Side-chain substitutions in a minibinder against a sensory rhodopsin transducer

Target, the sensory rhodopsin transducer from Chloroflexota (possibly one domain of it): MSPDGAAVWFIPDAYLARPAGDDPVYKNHEAICILNTTDADADIRLDLYFADREPVEDVRITVSAKRCVHVRMDDPAQIGGCVIPFDTPYGVRVRSSVPIIVQYSRMYATTHNISLMTTMAHAVD

Starting binder, 67 residues: GEAEYARRGREIARERLREFGANPDTIVIVGFPEPDPEYGILVYEFVFDADARLLSARRFPLSERPR

Backbone model:
Amino acid sequence: MSPDGAAVWFIPDAYLARPAGDDPVYKNHEAICILNTTDADADIRLDLYFADREPVEDVRITVSAKRCVHVRMDDPAQIGGCVIPFDTPYGVRVRSSVPIIVQYSRMYATTHNISLMTTMAHAVD
Amino acid sequence: GEAEYARRGREIARERLREFGANPDTIVIVGFPEPDPEYGILVYEFVFDADARLLSARRFPLSERPR
Repeated sequence: MSPDGAAVWFIPDAYLARPAGDDPVYKNHEAICILNTTDADADIRLDLYFADREPVEDVRITVSAKRCVHVRMDDPAQIGGCVIPFDTPYGVRVRSSVPIIVQYSRMYATTHNISLMTTMAHAVD
Repeated sequence: GEAEYARRGREIARERLREFGANPDTIVIVGFPEPDPEYGILVYEFVFDADARLLSARRFPLSERPR
């Protein structure tokens, strides 16, 4: 039987735009949505890759068994204290101890409109 | 109005799709908040696919954000 999801996922085009203004809800941000349908906690390692600097590897988070979480990349507390530089293109490798399903989202907020882009991460079996 | 927001929403979606690497399952959602005497803030929401084709359009008060 095939597992639900995969153990390794890639997001090659991530970008955290610097927020404009101080609106706590409608501000530029990114999220990695992780679905763990298994009976075991998912031990996640995030590896961040940049065009012009060394990668930041082994950023650790946990997604409990049978849970779906939205991991905010703009909140260091949710990503092990890691601070994502604003306005800097980067890629993400997501490694998991159990099969998971990963979606990526990016929000742009202006004074006149909000736009949210979502896509599935690329899974490697 | 709704028609103008739909046109502007598609232009925004096309811009976002140009900025993001092509992935055929990409979804772009564009929202236009607008003051409303009855609801405070009314949101016009438009959902586009990776070809900037409109998948859905809806309107809701910000306080009653749909699921």

The site lay along target residues Tyr104 to Met120, mostly strand, flanked by Asp13 and a loop bearing Tyr26. The binder's first strand paired with it, the backbones of binder Ile27, Ile29 and Gly31 hydrogen-bonding to target Thr118, Leu116 and Ile114. The binder's first helix contributed Ile12, Arg16 and Phe20, and the loop after it Asn23 and Asp25. All structures and binding outcomes here were computed by a prediction model, and none was measured.

The F20A/D25A substitutions were predicted to compromise affinity, and the starting binder remained the working design. Binder Phe20 had rested against target Asp13, Tyr104, Arg106, Met117 and Thr119, while binder Asp25 had hydrogen-bonded to Thr119 and the Met120 backbone. Alanine offers neither a broad ring nor a polar tip, but the variant could not be placed reliably and the two effects could not be separated.

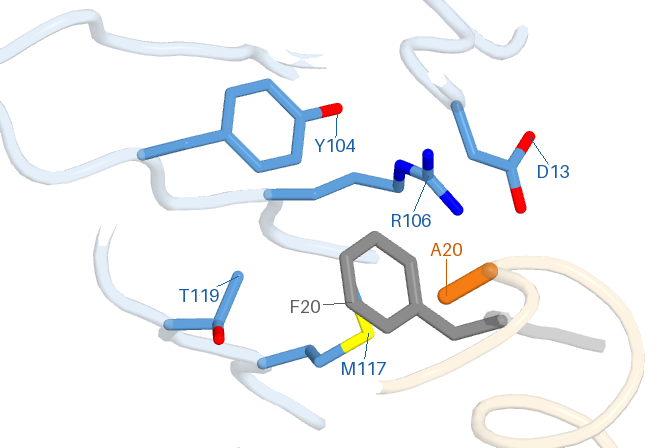
F20A near target Asp13, Tyr104, Arg106, Met117 and Thr119, with the old side chain gray, the new one orange and target residues blue. In every panel, a dashed line is a polar contact in that particular model; the text follows the consensus of the predictions, so the two can differ.

Carrying R16E/E19K, the modelled complex appeared far less stable than the working design. On the binder helix, Arg16 had lain against target Tyr108 and hydrogen-bonded to Ser115, and Glu19 had only grazed Asp13 and Tyr108. Both charges were reversed at once, and no trustworthy complex emerged to show which mattered.

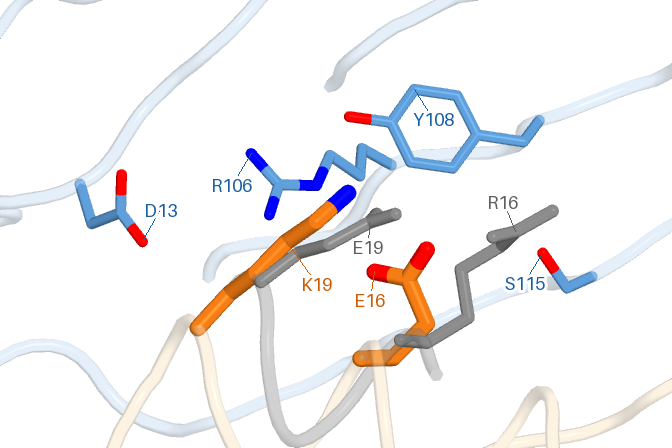
R16E/E19K with target Asp13, Arg106, Tyr108 and Ser115.

For E19D/G31E, the predicted binding verdict was neutral, and the pair was not kept. Binder Asp19 remained marginal, and Glu31 preserved the backbone bond to target Ile114, although binder Phe20 lost touch with target Asp13. Position 31 seemed to have room for a side chain.

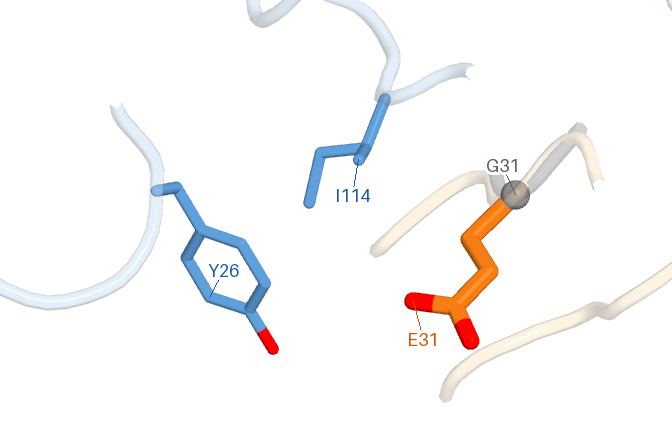
G31E with target Tyr26 and Ile114.

With D25S/I29T, the binder was expected to bind more readily, and this variant became the working design. Binder Ser25 made the same hydrogen bonds as aspartate, without the charge. Thr29, a good strand former, kept the backbone bond to target Leu116 but gave up side-chain contact with it. Binder Thr26 newly touched and hydrogen-bonded to target Thr119, so the loop may have settled better, though neither substitution could be credited alone.

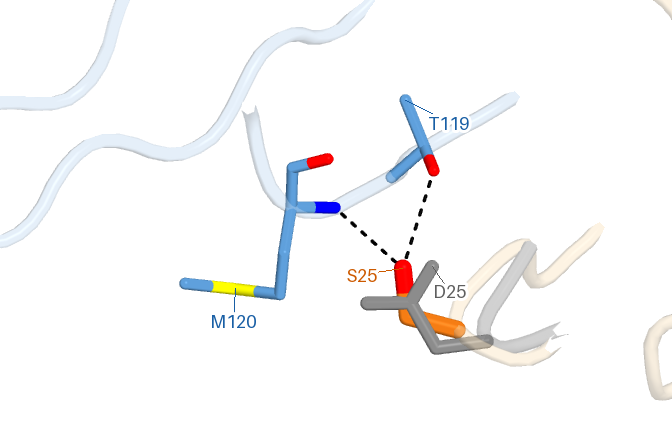
D25S with target Thr119 and Met120.

Against the working design, S25H/F32S lost heavily on predicted binding, and its placement was uncertain. Histidine may have been too bulky where binder Ser25 met target Thr119 and Met120, while serine removed the binder ring that had covered target Asn113.

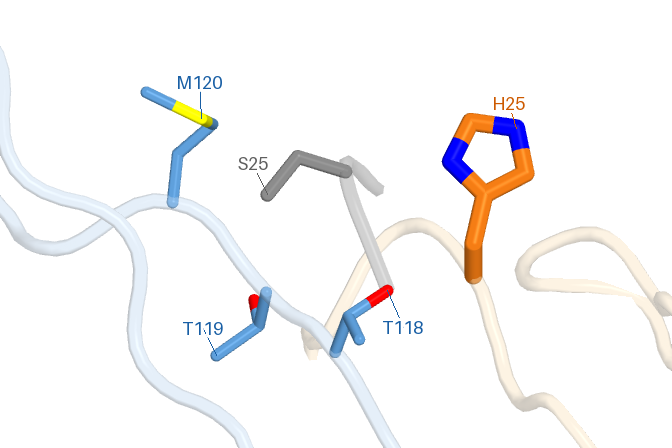
S25H, overlaid on the earlier design's pose, with target Thr118, Thr119 and Met120.

As a result of T26Y/P33L, much predicted affinity was lost. Binder Thr26 had fitted against target Met117 and hydrogen-bonded to Thr119, and binder Pro33 had touched Ile114. A tyrosine ring might crowd the threonine's space, but without a dependable model this remained a guess.

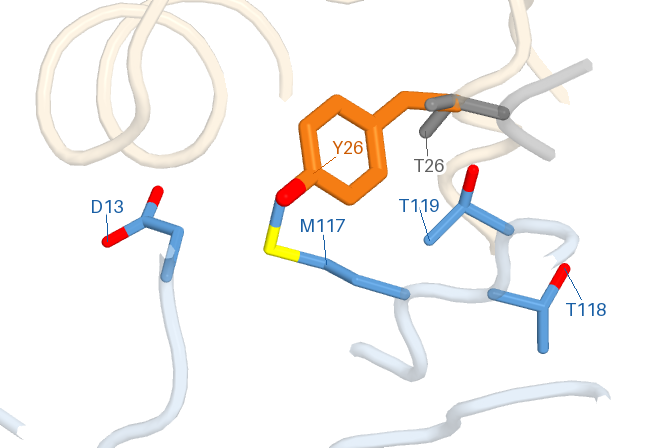
T26Y with target Asp13, Met117, Thr118 and Thr119.

The R16Q/T26K substitutions compromised predicted affinity despite some new contacts. Binder Gln16 hydrogen-bonded to target Arg106 as well as Ser115, and binder Lys26 traded the Thr119 hydrogen bond for a salt bridge with Asp13. However, binder Phe20 came away from target Tyr104, Met117 and Thr119, suggesting that polar gains did not repay the lost packing.

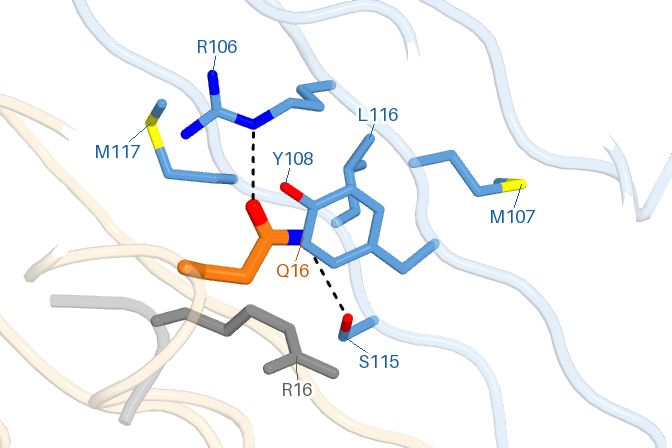
R16Q with target Arg106, Tyr108, Ser115 and Met117.

With F20L/F60R, the computed complex appeared less stable than the working design. Binder Leu20 reached only target Met117, where the ring had also covered Asp13, Tyr104 and Thr119. Arg60, on the binder's third strand, added a hydrogen bond to target Tyr26, apparently too little to compensate.

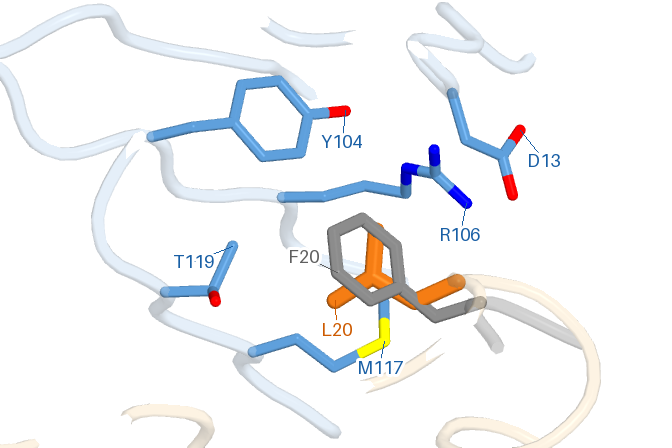
F20L with target Asp13, Tyr104, Arg106, Met117 and Thr119.

For R16E/T26K, the predicted verdict was strongly unfavorable. Binder Glu16 formed a salt bridge with target Arg106 and kept the Ser115 bond, but left Tyr108. Binder Lys26 touched only Met117, and Phe20 again withdrew from target Tyr104 and Thr119. This was a larger loss than with Gln16 beside the same lysine, hinting that covering Tyr108 mattered more than pairing charges.

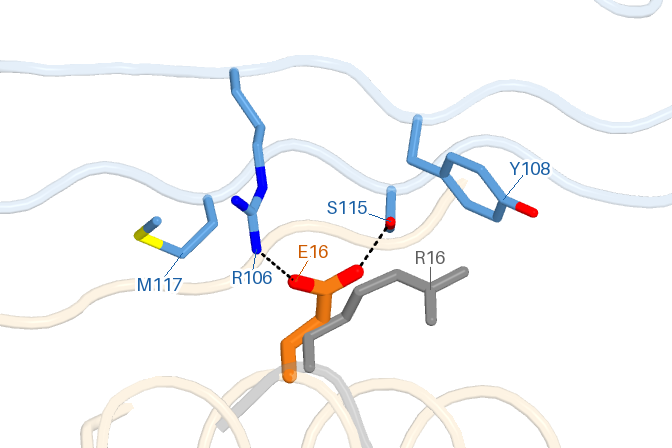
R16E with target Arg106, Tyr108, Ser115 and Met117.

With I12V/V30G, the binder was predicted to bind far less readily, and no reliable arrangement was found. Binder Ile12 had touched target Asn113, whereas Val30 had merely brushed Ile114 and Ser115. Glycine favors strands poorly and may have loosened the pairing edge, though the shorter residue at 12 could also have contributed.

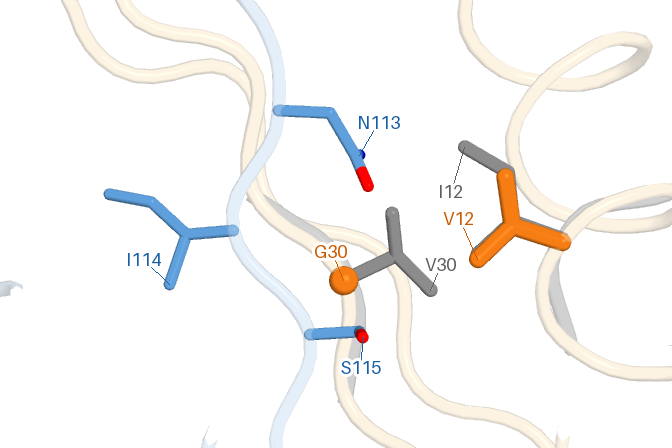
I12V/V30G with target Asn113, Ile114 and Ser115.

Against the working design, F20L/I27A likely lost on predicted binding. Binder Ala27 retained the backbone bond to target Thr118, while Leu20 held Asp13 and Met117 but missed Tyr104 and Thr119. Leucine again seemed too small a cover for this patch.

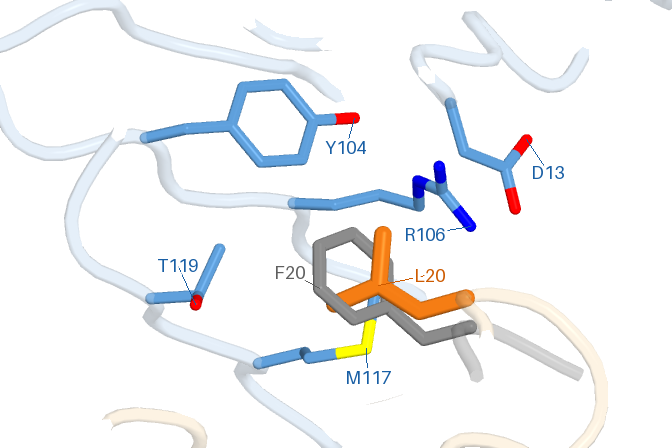
F20L, from F20L/I27A, with target Asp13, Tyr104, Arg106, Met117 and Thr119.

Following F20L/R65W, predicted affinity fell. Binder Leu20 showed the same reduced footprint. In the binder's tail, Trp65 lay against target Tyr26 and Ile114 but lacked the arginine's hydrogen bond to Tyr26. Leucine had now fared worse with three different partners, which pointed to the missing ring as the common cause.

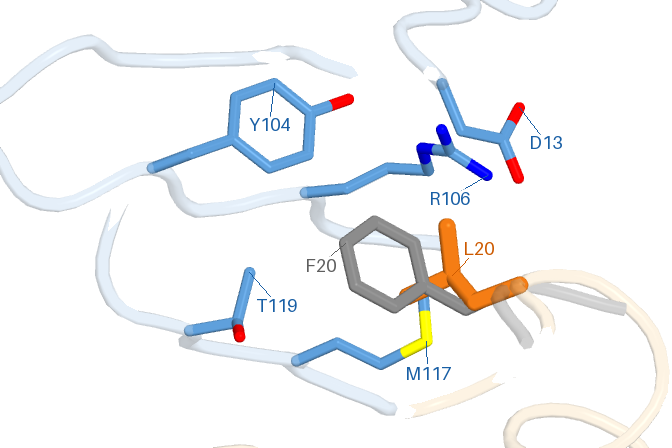
F20L, from F20L/R65W, with target Asp13, Tyr104, Arg106, Met117 and Thr119.

The F32L/P33Y substitutions boosted predicted affinity and were carried into the working design. Binder Leu32 still touched target Asn113. Where Pro33 had met only Ile114, Tyr33 contacted target Tyr26, Thr111, His112 and Asn113 and formed a backbone hydrogen bond with His112. Proline lacks an amide hydrogen, so replacing it plausibly extended the strand pairing. The earlier Leu33 variant had lost, however, so the ring or the accompanying substitutions probably mattered too. Binder Arg65 also gained a salt bridge with target Asp23.

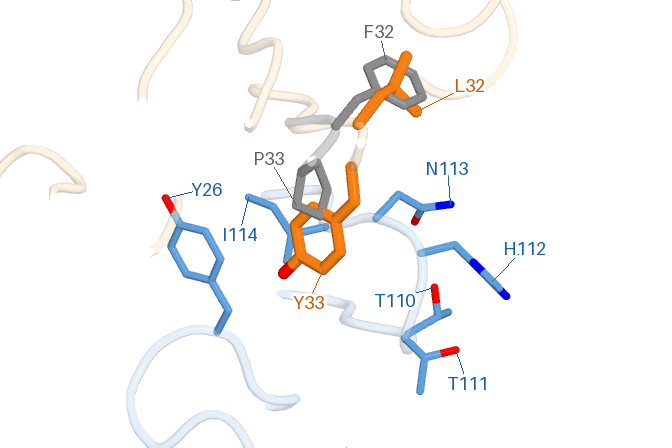
F32L/P33Y with target Tyr26, Thr111, His112, Asn113 and Ile114.

Carrying F20I/S25D, the modelled complex appeared far less stable than the working design and had no dependable geometry. Binder Phe20 had been resting on target Arg106 and Met117, a surface that branched isoleucine may cover poorly. Restoring binder Asp25 beside target Thr119 and Met120 may also have undone part of an earlier gain.

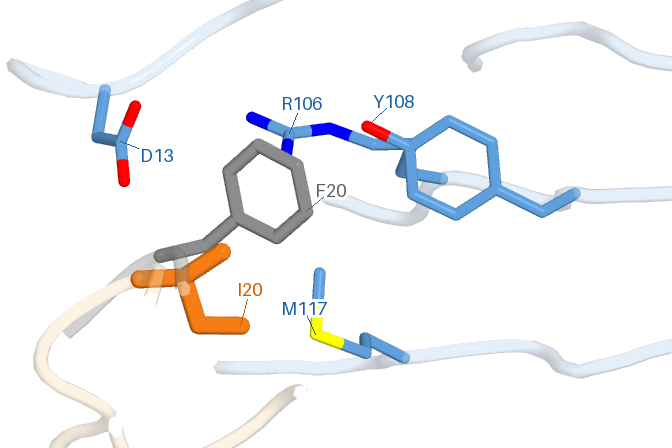
F20I, overlaid on the earlier design's pose, with target Asp13, Arg106, Tyr108 and Met117.

For I12V/F60Q, the computed verdict was strongly unfavorable. Binder Ile12 and Phe60 had only skimmed the target, so their own contacts explained little. Elsewhere, binder Tyr33 left target Tyr26, and binder Arg65 left target Asp23 and Val25. The two hydrophobic residues may have been supporting the binder's shape.

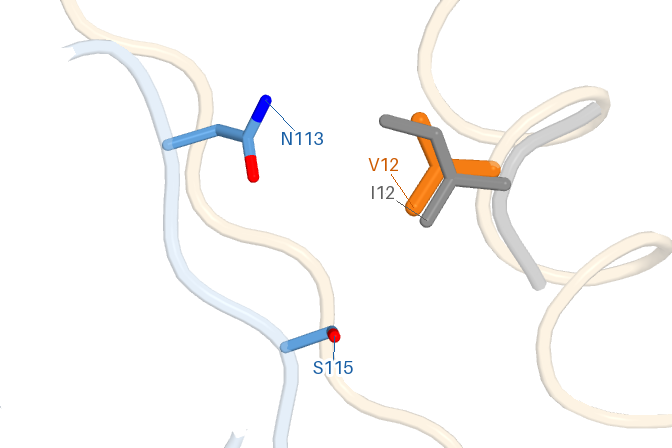
I12V with target Asn113 and Ser115.

With N23I/R65H, the binder was expected to bind far less readily. Binder Ile23 could not reproduce the asparagine's hydrogen bond to target Thr119. Shorter and mostly neutral, binder His65 hydrogen-bonded to target Tyr26 but lost target Val25 and the salt bridge with target Asp23. Either loss could have mattered.

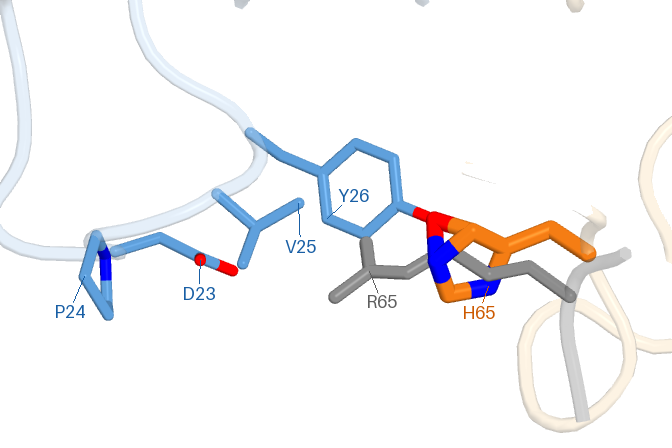
R65H with target Asp23, Pro24, Val25 and Tyr26.

Against the working design, F20L/R65I likely lost by a wide margin in predicted binding. Binder Leu20 kept target Met117 but not Arg106, and Ile65 kept only target Tyr26. Binder Tyr33 also left that tyrosine. Losing the salt bridge probably compounded the cost of losing the ring.

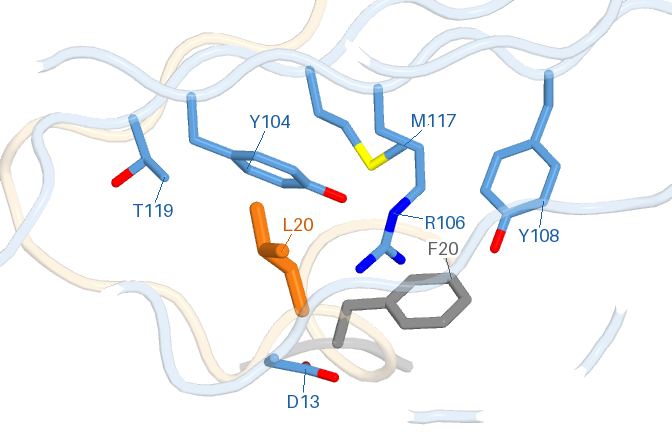
F20L, from F20L/R65I, with target Asp13, Tyr104, Arg106, Tyr108, Met117 and Thr119.

As a result of N23I/L32F, predicted affinity dropped sharply. Binder Ile23 again forfeited the hydrogen bond to target Thr119. Binder Phe32 touched target Asn113 as leucine had, but neighboring Tyr33 no longer did. Two large losses sharing Ile23 suggested a need for a polar residue there, although it was never tested alone.

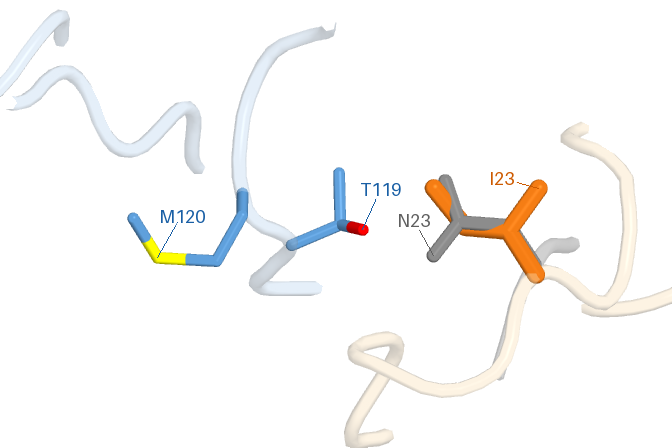
N23I with target Thr119 and Met120.

The R16W/G31Q substitutions boosted predicted affinity and were adopted. Binder Trp16 kept the arginine's contacts with target Tyr108, Ser115 and Met117, including the Ser115 hydrogen bond, and added Arg106. An indole offers a broad face and a hydrogen-bond donor without putting positive charge near that target arginine. Binder Gln31 retained the backbone bond to target Ile114 and added side-chain contact, so credit could not be divided. Binder Asn23 gained a bond to the target Met120 backbone, while binder Ser25 lost its bond to Thr119.

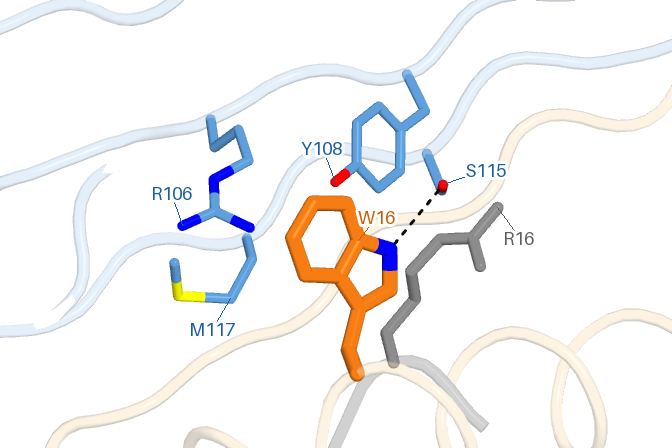
R16W with target Arg106, Tyr108, Ser115 and Met117.

That variant was the best overall. It combined D25S/I29T, F32L/P33Y and R16W/G31Q, had a confidently modelled interface, and was predicted to bind far better than the starting binder.

Final binder: GEAEYARRGREIAREWLREFGANPSTIVTVQLYEPDPEYGILVYEFVFDADARLLSARRFPLSERPR

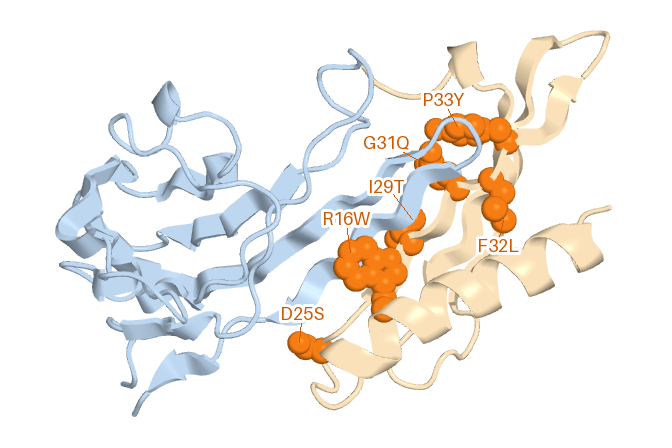
The final complex, with the target pale blue, the binder pale orange and side chains differing from the start as orange spheres.

The predictions favored a binder that pairs its strand with the target's, from binder positions 27, 29, 31 and 33 to target Thr118, Leu116, Ile114 and His112. The favored side chains there included threonine at 29, glutamine at 31, and leucine at 32 followed by tyrosine at 33. On the helix, they favored aromatic Trp16 and Phe20 over the surface formed by target Tyr104, Arg106, Tyr108 and Met117. In the loop, they favored the compact polar residues Asn23, Ser25 and Thr26 facing target Thr119 and Met120, and in the tail Arg65 beside target Tyr26.

Because substitutions came in pairs, the cautions are inferences. The predictions disfavored aliphatic replacements for binder Phe20, glutamate at 16, isoleucine at 23, larger residues at 25 or 26, glycine at 30, and trimming Ile12 or replacing Phe60. New salt bridges did not appear to make up for lost aromatic packing.